Nanobody variants against a transposon-transfer assisting family protein

The target was a transposon-transfer assisting family protein from Eubacteriales.

Target sequence: MMFTVEEMNLIRAMDHTCRRMAIFDIKTSIPNIEDHELKELCEKALKKISAMTDADFAAIDFAVYEEVEENE

Starting nanobody, numbered sequentially along the chain: QLQLVESGGGLVQAGGSMRLSCAASGTSYIQAMGWHRQAPGKQRELVARIGGGITAYDDSVKGRFTISRDNTKNTVYLQMNSLKVEDTAVYYCAAIVISYNGGILTRKEYWGQGTQVTVSS

Modelled complex:
Amino acid sequence: MMFTVEEMNLIRAMDHTCRRMAIFDIKTSIPNIEDHELKELCEKALKKISAMTDADFAAIDFAVYEEVEENE
Amino acid sequence: QLQLVESGGGLVQAGGSMRLSCAASGTSYIQAMGWHRQAPGKQRELVARIGGGITAYDDSVKGRFTISRDNTKNTVYLQMNSLKVEDTAVYYCAAIVISYNGGILTRKEYWGQGTQVTVSS
């Protein structure tokens, strides 16, 4: 299952610590999104994430280590 | 902007039950609320989260803990049954706000001050 660049960027903005958390964040965001294109992107990403296993999701590198601990 | 007030922690014997409450006040729409815990010397970890009619639980608490939410009061509850010494930790309430500004989604987490739960054998 391949994600587009836009889907990868979306997931990077969410809690992607595990597959279940990414699904949770995306699902709970959809009702508040008015932008049709962004809502559709969320729905597409959600479908792909839902179709894979937890192990497959965990193997994907969605992020560079962006947490800067000195950022406090 | 968003304030979280926790209550209900304390000391309980193993096998016992305890209920935590967390009320959110402020003007932000809250997508999800939940509980995390941090035992001494360990990282803070998710316990349970609820939003949009769905729940998520850590495997270690499934079947023993139940999260619920009163959306009209922005209040989340954690019912903890069959408590074990391993459940001893500071429990933090969290609220998740996901906003949409100029085509960009922003995720913010708001945290309570924490409440101590101690389970004695």
């Amino acid at each position: 299952m391949m994600f587009t660049v836009e889907e990868m960027n979306l997931i990077r903005a969410m809690d992607h610590t595990c597959r279940r958390m990414a699904i949770f964040d995306i699902k709970t965001s959809i009702p508040n999104i008015e932008d049709h294109e962004l809502k559709e992107l969320c729905e597409k990403a959600l479908k792909k994430i839902s179709a894979m296993t937890d192990a497959d999701f965990a193997a994907i590198d969605f992020a560079v280590y962006e947490e800067v601990e000195e950022n406090e | 902007q968003l304030q979280l007030v926790e209550s209900g922690g304390g000391l309980v014997q193993a096998g016992g039950s305890m209920r935590l409450s967390c009320a959110a006040s402020g003007t932000s729409y809250i997508q999800a609320m939940g509980w995390h815990r941090q035992a001494p010397g360990k990282q803070r970890e998710l316990v349970a989260r609820i939003g949009g009619g769905i729940t998520a639980y850590d495997d270690s608490v499934k079947g023993r803990f139940t999260i619920s939410r009163d959306n009209t009061k922005n209040t989340v509850y954690l019912q903890m049954n069959s408590l074990k010494v391993e459940d001893t930790a500071v429990y933090y309430c969290a609220a998740i706000v996901i906003s949409y500004n100029g085509g960009i989604l922003t995720r913010k987490e708001y945290w309570g001050q924490g409440t101590q739960v101690t389970v004695s054998s």

All structures and effects reported here were predicted by a structural model and, though plausible, have not been verified by measurement.

The first mutant combined I50A and G51T in the binder's CDR2. I50 had only grazed target F24, and G51 had lain at the edge of target F24 and T28. The pair was predicted to be deleterious, and the starting design remained the template. No reliable binding pose emerged. Shrinking I50 or giving G51 a side chain may have disturbed the loop, but the two effects could not be separated.

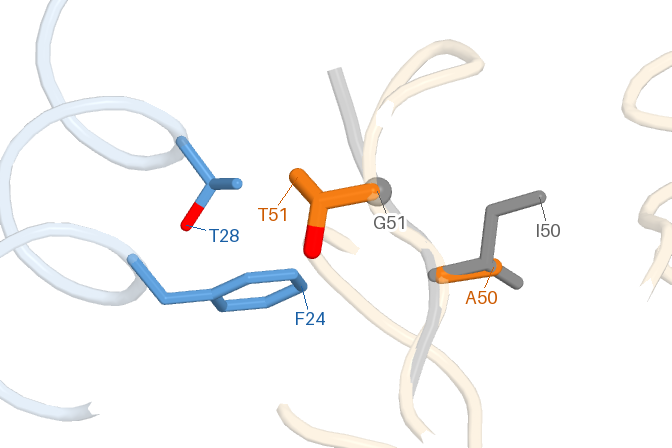
I50A and G51T overlaid on the template's pose near target F24 and T28, with old side chains gray, new ones orange and target residues blue. Throughout, dashed lines are the polar contacts of just the one model drawn; only those that persist from model to model count as bonds in the text.

R49Y in CDR2 was paired with R107L in CDR3. Both arginines had formed salt bridges with target D15 and D25, while R49 also rested on target F24 and R107 on M14. This mutant was predicted to be damaging and was set aside. It could not be placed with confidence, plausibly because uncharged side chains left the target's aspartates without partners.

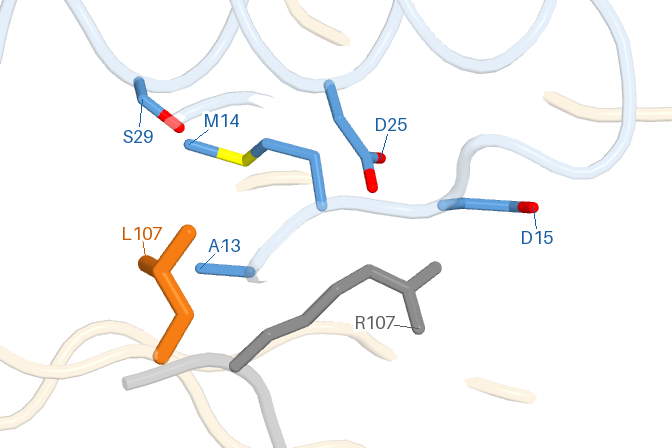
R107L overlaid on the template's pose, with target A13, M14, D15, D25 and S29.

G52N added a side chain to a CDR2 glycine that had only brushed target T28. The replacement was predicted to be strongly beneficial, and the mutant became the template. N52 lay against T28 and hydrogen-bonded to its backbone. Binder Q31 also gained hydrogen bonds to target T28 and S29, although R49 lost its salt bridge to target D25. The new amide probably helped seat both CDR1 and CDR2 on this helical stretch.

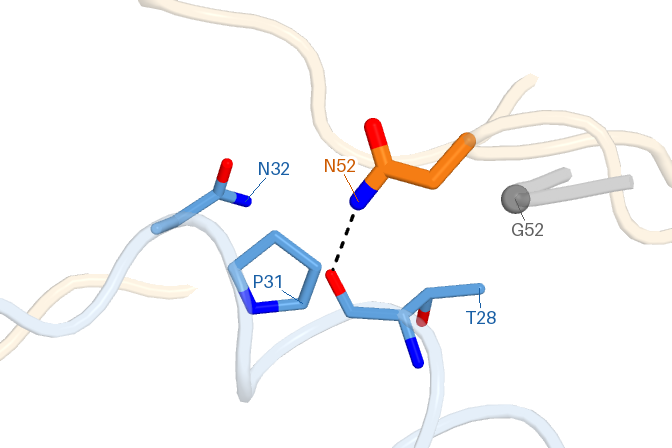
G52N beside target T28, P31 and N32.

R49D reversed the charge of a binder residue that had paired with target D15 and leaned on F24. It was predicted to be severely deleterious and was not kept. The model found no dependable pose. An aspartate here would likely repel D15 and be too short to cover the F24 ring.

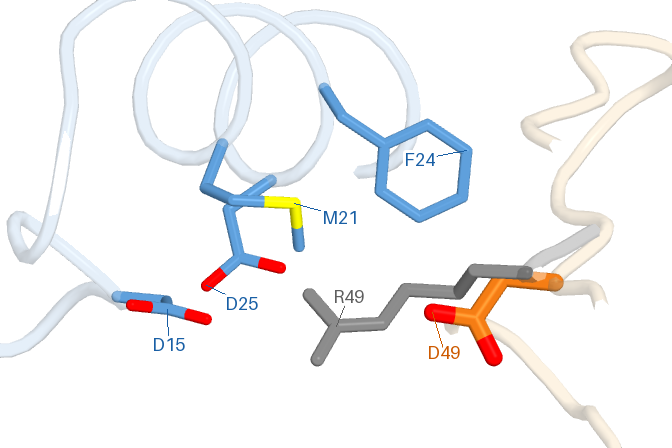
R49D with target D15, M21, F24 and D25.

Y29A in CDR1 came together with R107H. Y29 had touched and hydrogen-bonded to target N32, and R107 had bridged target D15 and D25 while contacting M14. The combination was predicted to be highly damaging, so the template stood. No trustworthy complex resulted. A shorter, mostly neutral histidine would be a poor partner for the aspartates, though this mutant alone could not exclude a cost from Y29A.

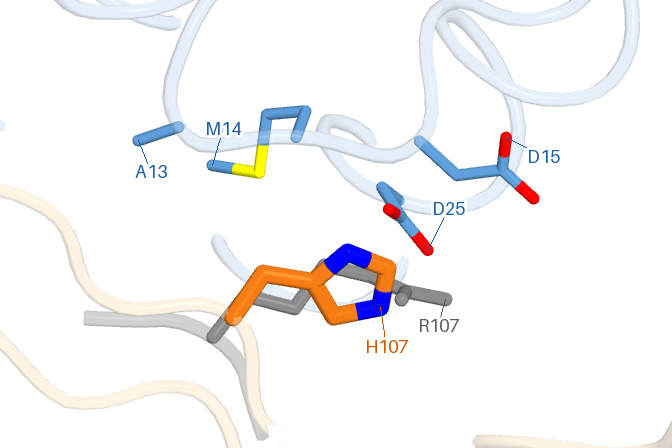
R107H overlaid on the template's pose, with target A13, M14, D15 and D25.

Y29R changed only the binder tyrosine that had hydrogen-bonded to target N32. It was predicted to be neutral, and the template kept its tyrosine. R29 made no lasting contact with the target, which suggested that the tyrosine's contact mattered little and that R107H had been the likelier problem in the preceding mutant.

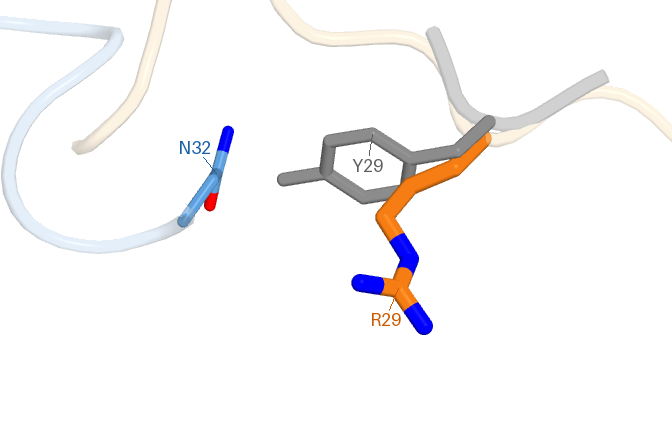
Y29R near target N32.

The next mutant carried Q31R in CDR1 and T55A in CDR2. Q31 had hydrogen-bonded to target T28, S29 and N32, whereas T55 had scarcely reached target F24. Together they were predicted to be strongly deleterious, and neither was retained. The binding pose became uncertain. A bulky arginine may have been unable to reproduce the glutamine's hydrogen bonds, but T55A could also have contributed.

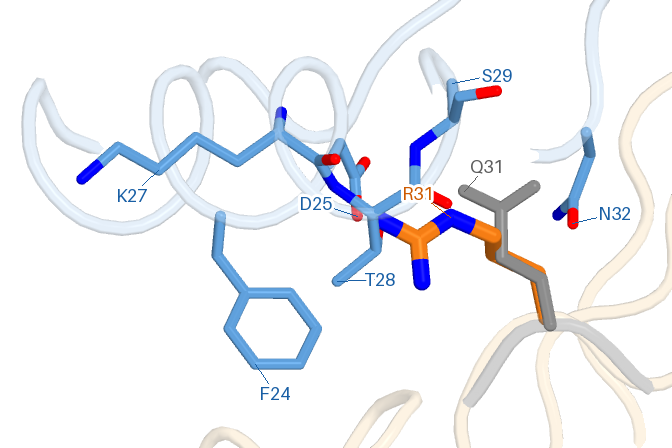
Q31R overlaid on the template's pose, with target F24, D25, K27, T28, S29 and N32.

S99Y and K108E altered two CDR3 residues that had no persistent contact with the target. The mutant was predicted to be damaging and was dropped. Neither new side chain engaged the target, and the only gain was a contact between binder Y100 and target D35. The contacts did not explain the result.

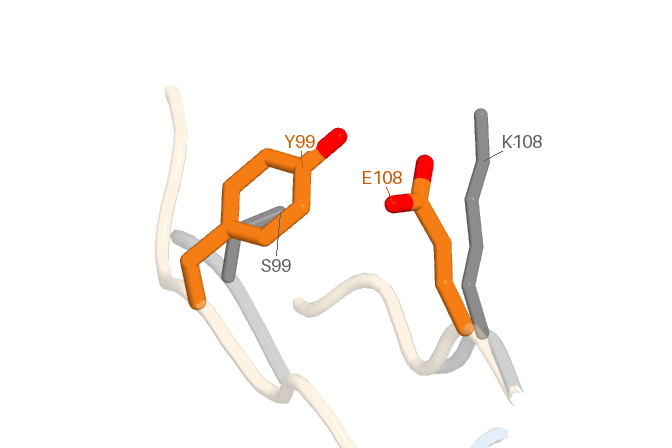
S99Y and K108E, with no target residue close enough to be drawn.

I54T put a smaller, polar residue in place of the CDR2 isoleucine that had lain across target F24, K27 and T28. This single replacement was predicted to be severely damaging, and I54 stayed. T54 reached only F24. Binder R49 regained its salt bridge to target D25 and binder A56 met F24, but these apparently did not make up for the lost reach to K27 and T28.

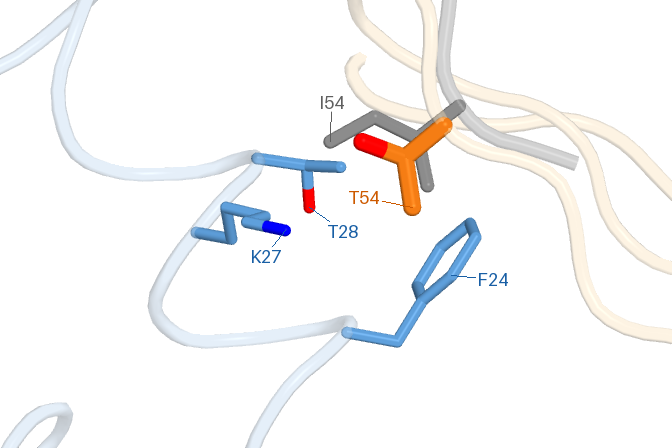
I54T with target F24, K27 and T28.

Y29F was combined with L105V in CDR3. Y29 had hydrogen-bonded to target N32, and L105 had rested against target L38. The pair was predicted to be advantageous, and both entered the template. F29 still touched N32 without the hydrogen bond, while V105 contacted target A13 and M14 as well as L38. Binder A56 gained contact with target F24, and Y100 with target N32, while N52 sat less closely against T28. Valine may have fitted the nonpolar patch better, although its effect was not isolated.

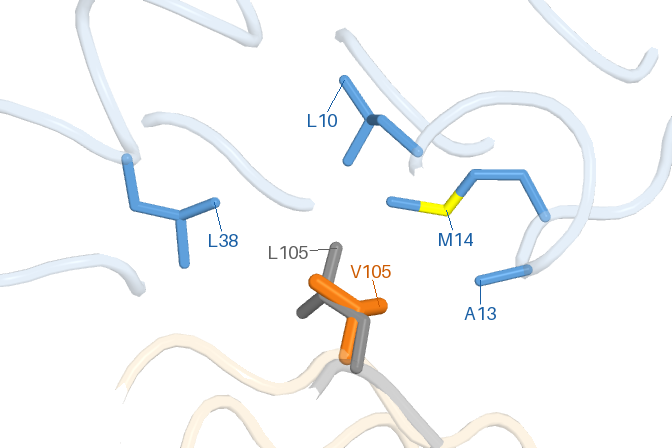
L105V among target L10, A13, M14 and L38.

Q31N was made alongside Y100F in CDR3. Q31 had hydrogen-bonded to target T28, S29 and N32. Y100 had hydrogen-bonded to S29 and lain against target N32, I33 and L38. The mutant was predicted to be deleterious, leaving the template unchanged. N31 held only T28, while F100 contacted target M14, S29, I33, L38 and C42. Other losses included the salt bridge from binder D59 to target R20. The thinner polar network may have outweighed the added nonpolar contact.

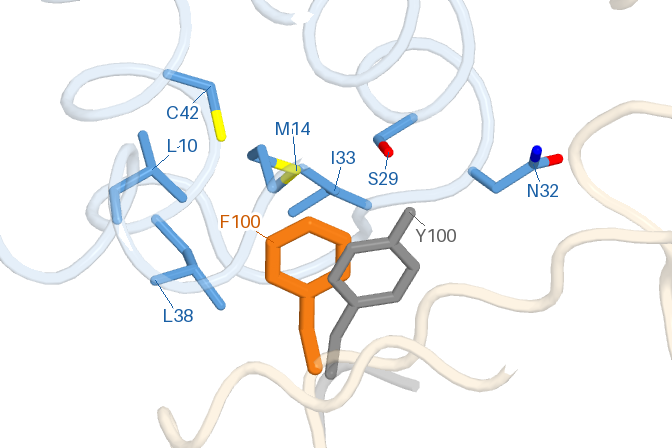
Y100F with target L10, M14, S29, N32, I33, L38 and C42.

F29M exchanged the binder ring that had rested on target N32 for a flexible side chain. It was predicted to be tolerated, with no clear gain, and F29 was retained. M29 had no stable target contact, and binder N52 settled back against target T28. As with Y29R, the contact from position 29 appeared dispensable.

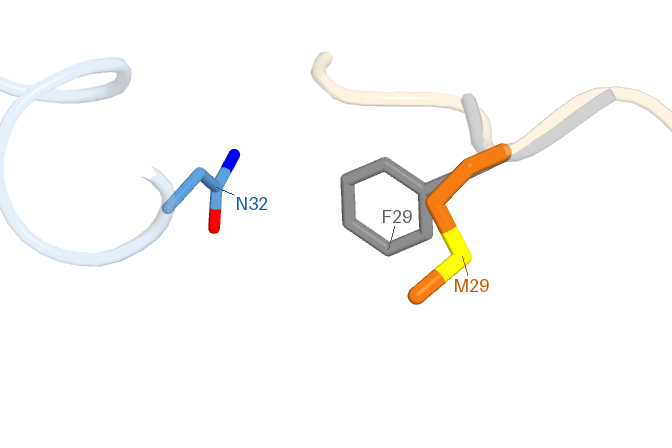
F29M near target N32.

A56L in CDR2 was paired with Y100F. A56 had touched only target F24, while Y100 had contacted target S29, N32, I33 and L38, with a hydrogen bond to S29. This combination was predicted to be beneficial and became the template. L56 extended over target R20, M21 and F24. F100 kept S29, I33 and L38 without the hydrogen bond, and binder V105 lost target M14. The leucine's larger nonpolar surface was a plausible source of the gain, but neither replacement was tried alone.

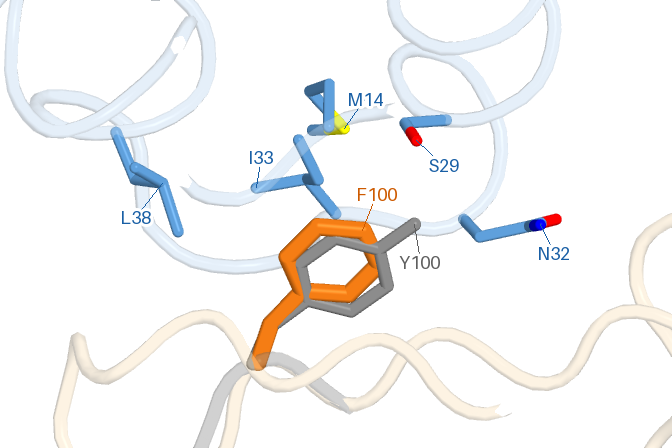
Y100F with target M14, S29, N32, I33 and L38.

Q31N was then combined with L56I. Q31 had hydrogen-bonded to target T28, S29 and N32, and L56 had covered target R20, M21 and F24. The pair was predicted to be damaging and was not carried forward. I56 kept the leucine's partners, but N31 no longer reached N32. The hydrogen bond from binder N52 to the T28 backbone and the salt bridge from binder D59 to R20 also disappeared. The shorter amide seemed the likelier cause.

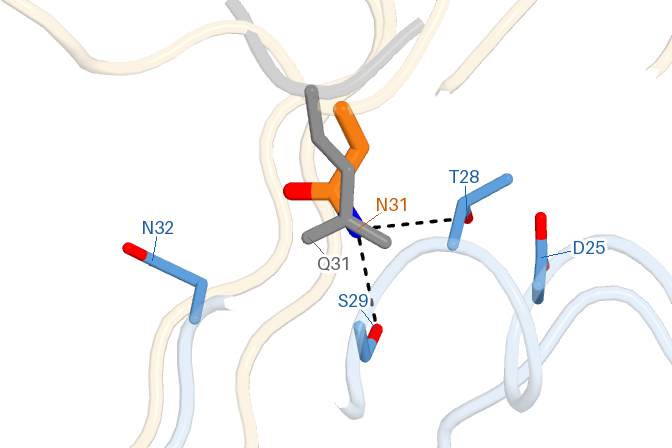
Q31N with target D25, T28, S29 and N32.

I54E introduced a negative charge where the binder's isoleucine had spanned target F24, K27 and T28. The replacement was predicted to be neutral, and the template kept I54. E54 preserved those contacts and added a salt bridge to K27. Set beside I54T, this suggested that the position needed reach more than a purely hydrophobic side chain.

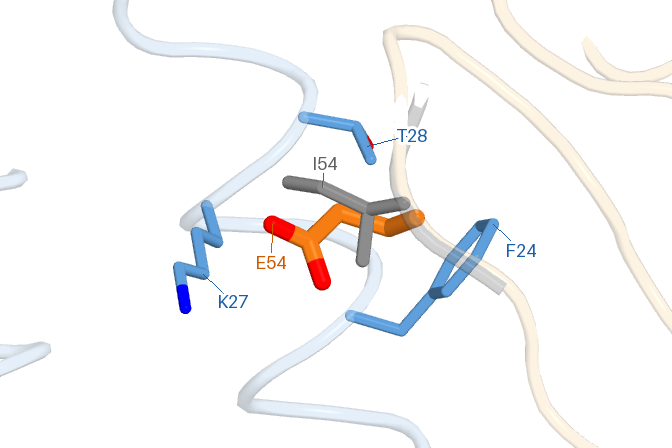
I54E with target F24, K27 and T28.

L56H and F100N made two nonpolar binder positions polar. L56 had lain over target R20, M21 and F24, and F100 against target S29, I33 and L38. The mutant was predicted to be strongly deleterious and was discarded. H56 retained only M21, and N100 only L38. Both sites probably lost useful hydrophobic packing, though the share of each was unknown.

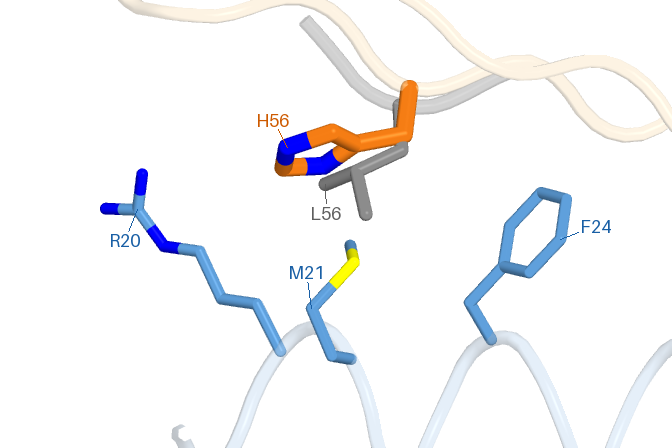
L56H with target R20, M21 and F24.

Q31N on its own shortened the binder side chain that had hydrogen-bonded to target T28, S29 and N32. It was predicted to be deleterious, so Q31 remained. N31 bonded to T28 and N32 but lost S29. Binder V105 left target L38, while I98 and F100 picked up target M14. Asparagine, one methylene shorter, apparently could not serve all of the glutamine's partners at once, which could also account for the earlier mutants containing Q31N.

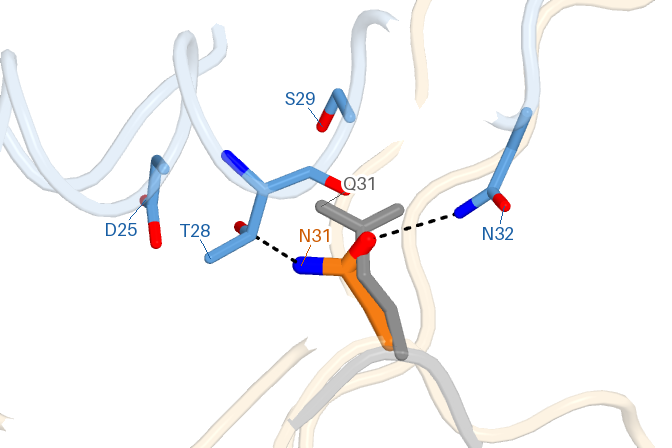
Q31N beside target D25, T28, S29 and N32.

Another mutant joined Q31N to R107N. Q31 had bonded to target T28, S29 and N32, and R107 had formed salt bridges with target D15 and D25 while touching M14. It was predicted to be severely damaging, and the template was kept. N31 again lost S29, and N107 only skimmed the target. Binder R49 regained D25 without rescuing the design. Since Q31N alone had been milder, the extra cost probably came from losing the charge and reach of R107.

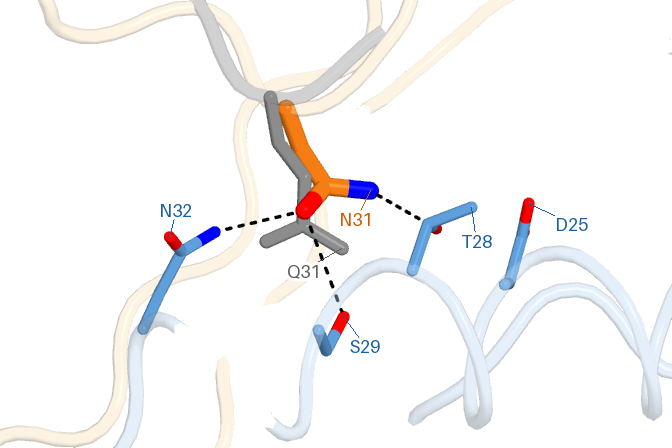
Q31N in the double mutant, with target D25, T28, S29 and N32.

The best design in the series carried Y29F, G52N, A56L, Y100F and L105V. Together these were predicted to be strongly advantageous relative to the start, and the interface was modelled with confidence.

Final sequence: QLQLVESGGGLVQAGGSMRLSCAASGTSFIQAMGWHRQAPGKQRELVARIGNGITLYDDSVKGRFTISRDNTKNTVYLQMNSLKVEDTAVYYCAAIVISFNGGIVTRKEYWGQGTQVTVSS

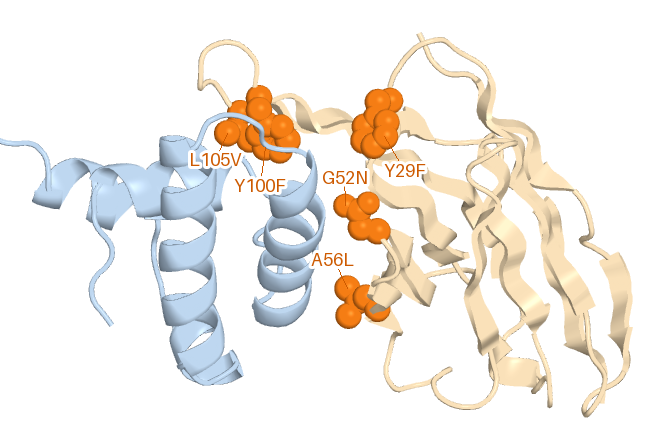
The whole final complex, with the target pale blue, the binder pale orange and the side chains that differ from the start as orange spheres.

Overall, the predictions favored a binder that met the target's acidic patch with long, positive side chains: R107 against D15 and D25, and R49 against D15. Along the helical stretch at target T28, S29 and N32, they favored amides of suitable length, with glutamine at binder position 31 and asparagine at 52 to bond to the T28 backbone. G52N was the only replacement predicted to be beneficial when made alone.

Around target M21 and F24, the predictions favored leucine at binder position 56 and a side chain at 54 able to reach target K27 and T28, either isoleucine or glutamate. Near target A13, I33 and L38, they favored nonpolar CDR3 residues such as F100 and V105. The evidence for positions 56, 100 and 105 came only from paired replacements. Binder position 29 was permissive, accepting arginine or methionine.

The changes to avoid, by these predictions, were removing or reversing the charge at binder positions 49 and 107, shortening the side chain at 31 or 54, and making 56 and 100 polar together. The pairs I50A with G51T and S99Y with K108E were also disfavored, so a lack of close target contact did not make a position safe to change.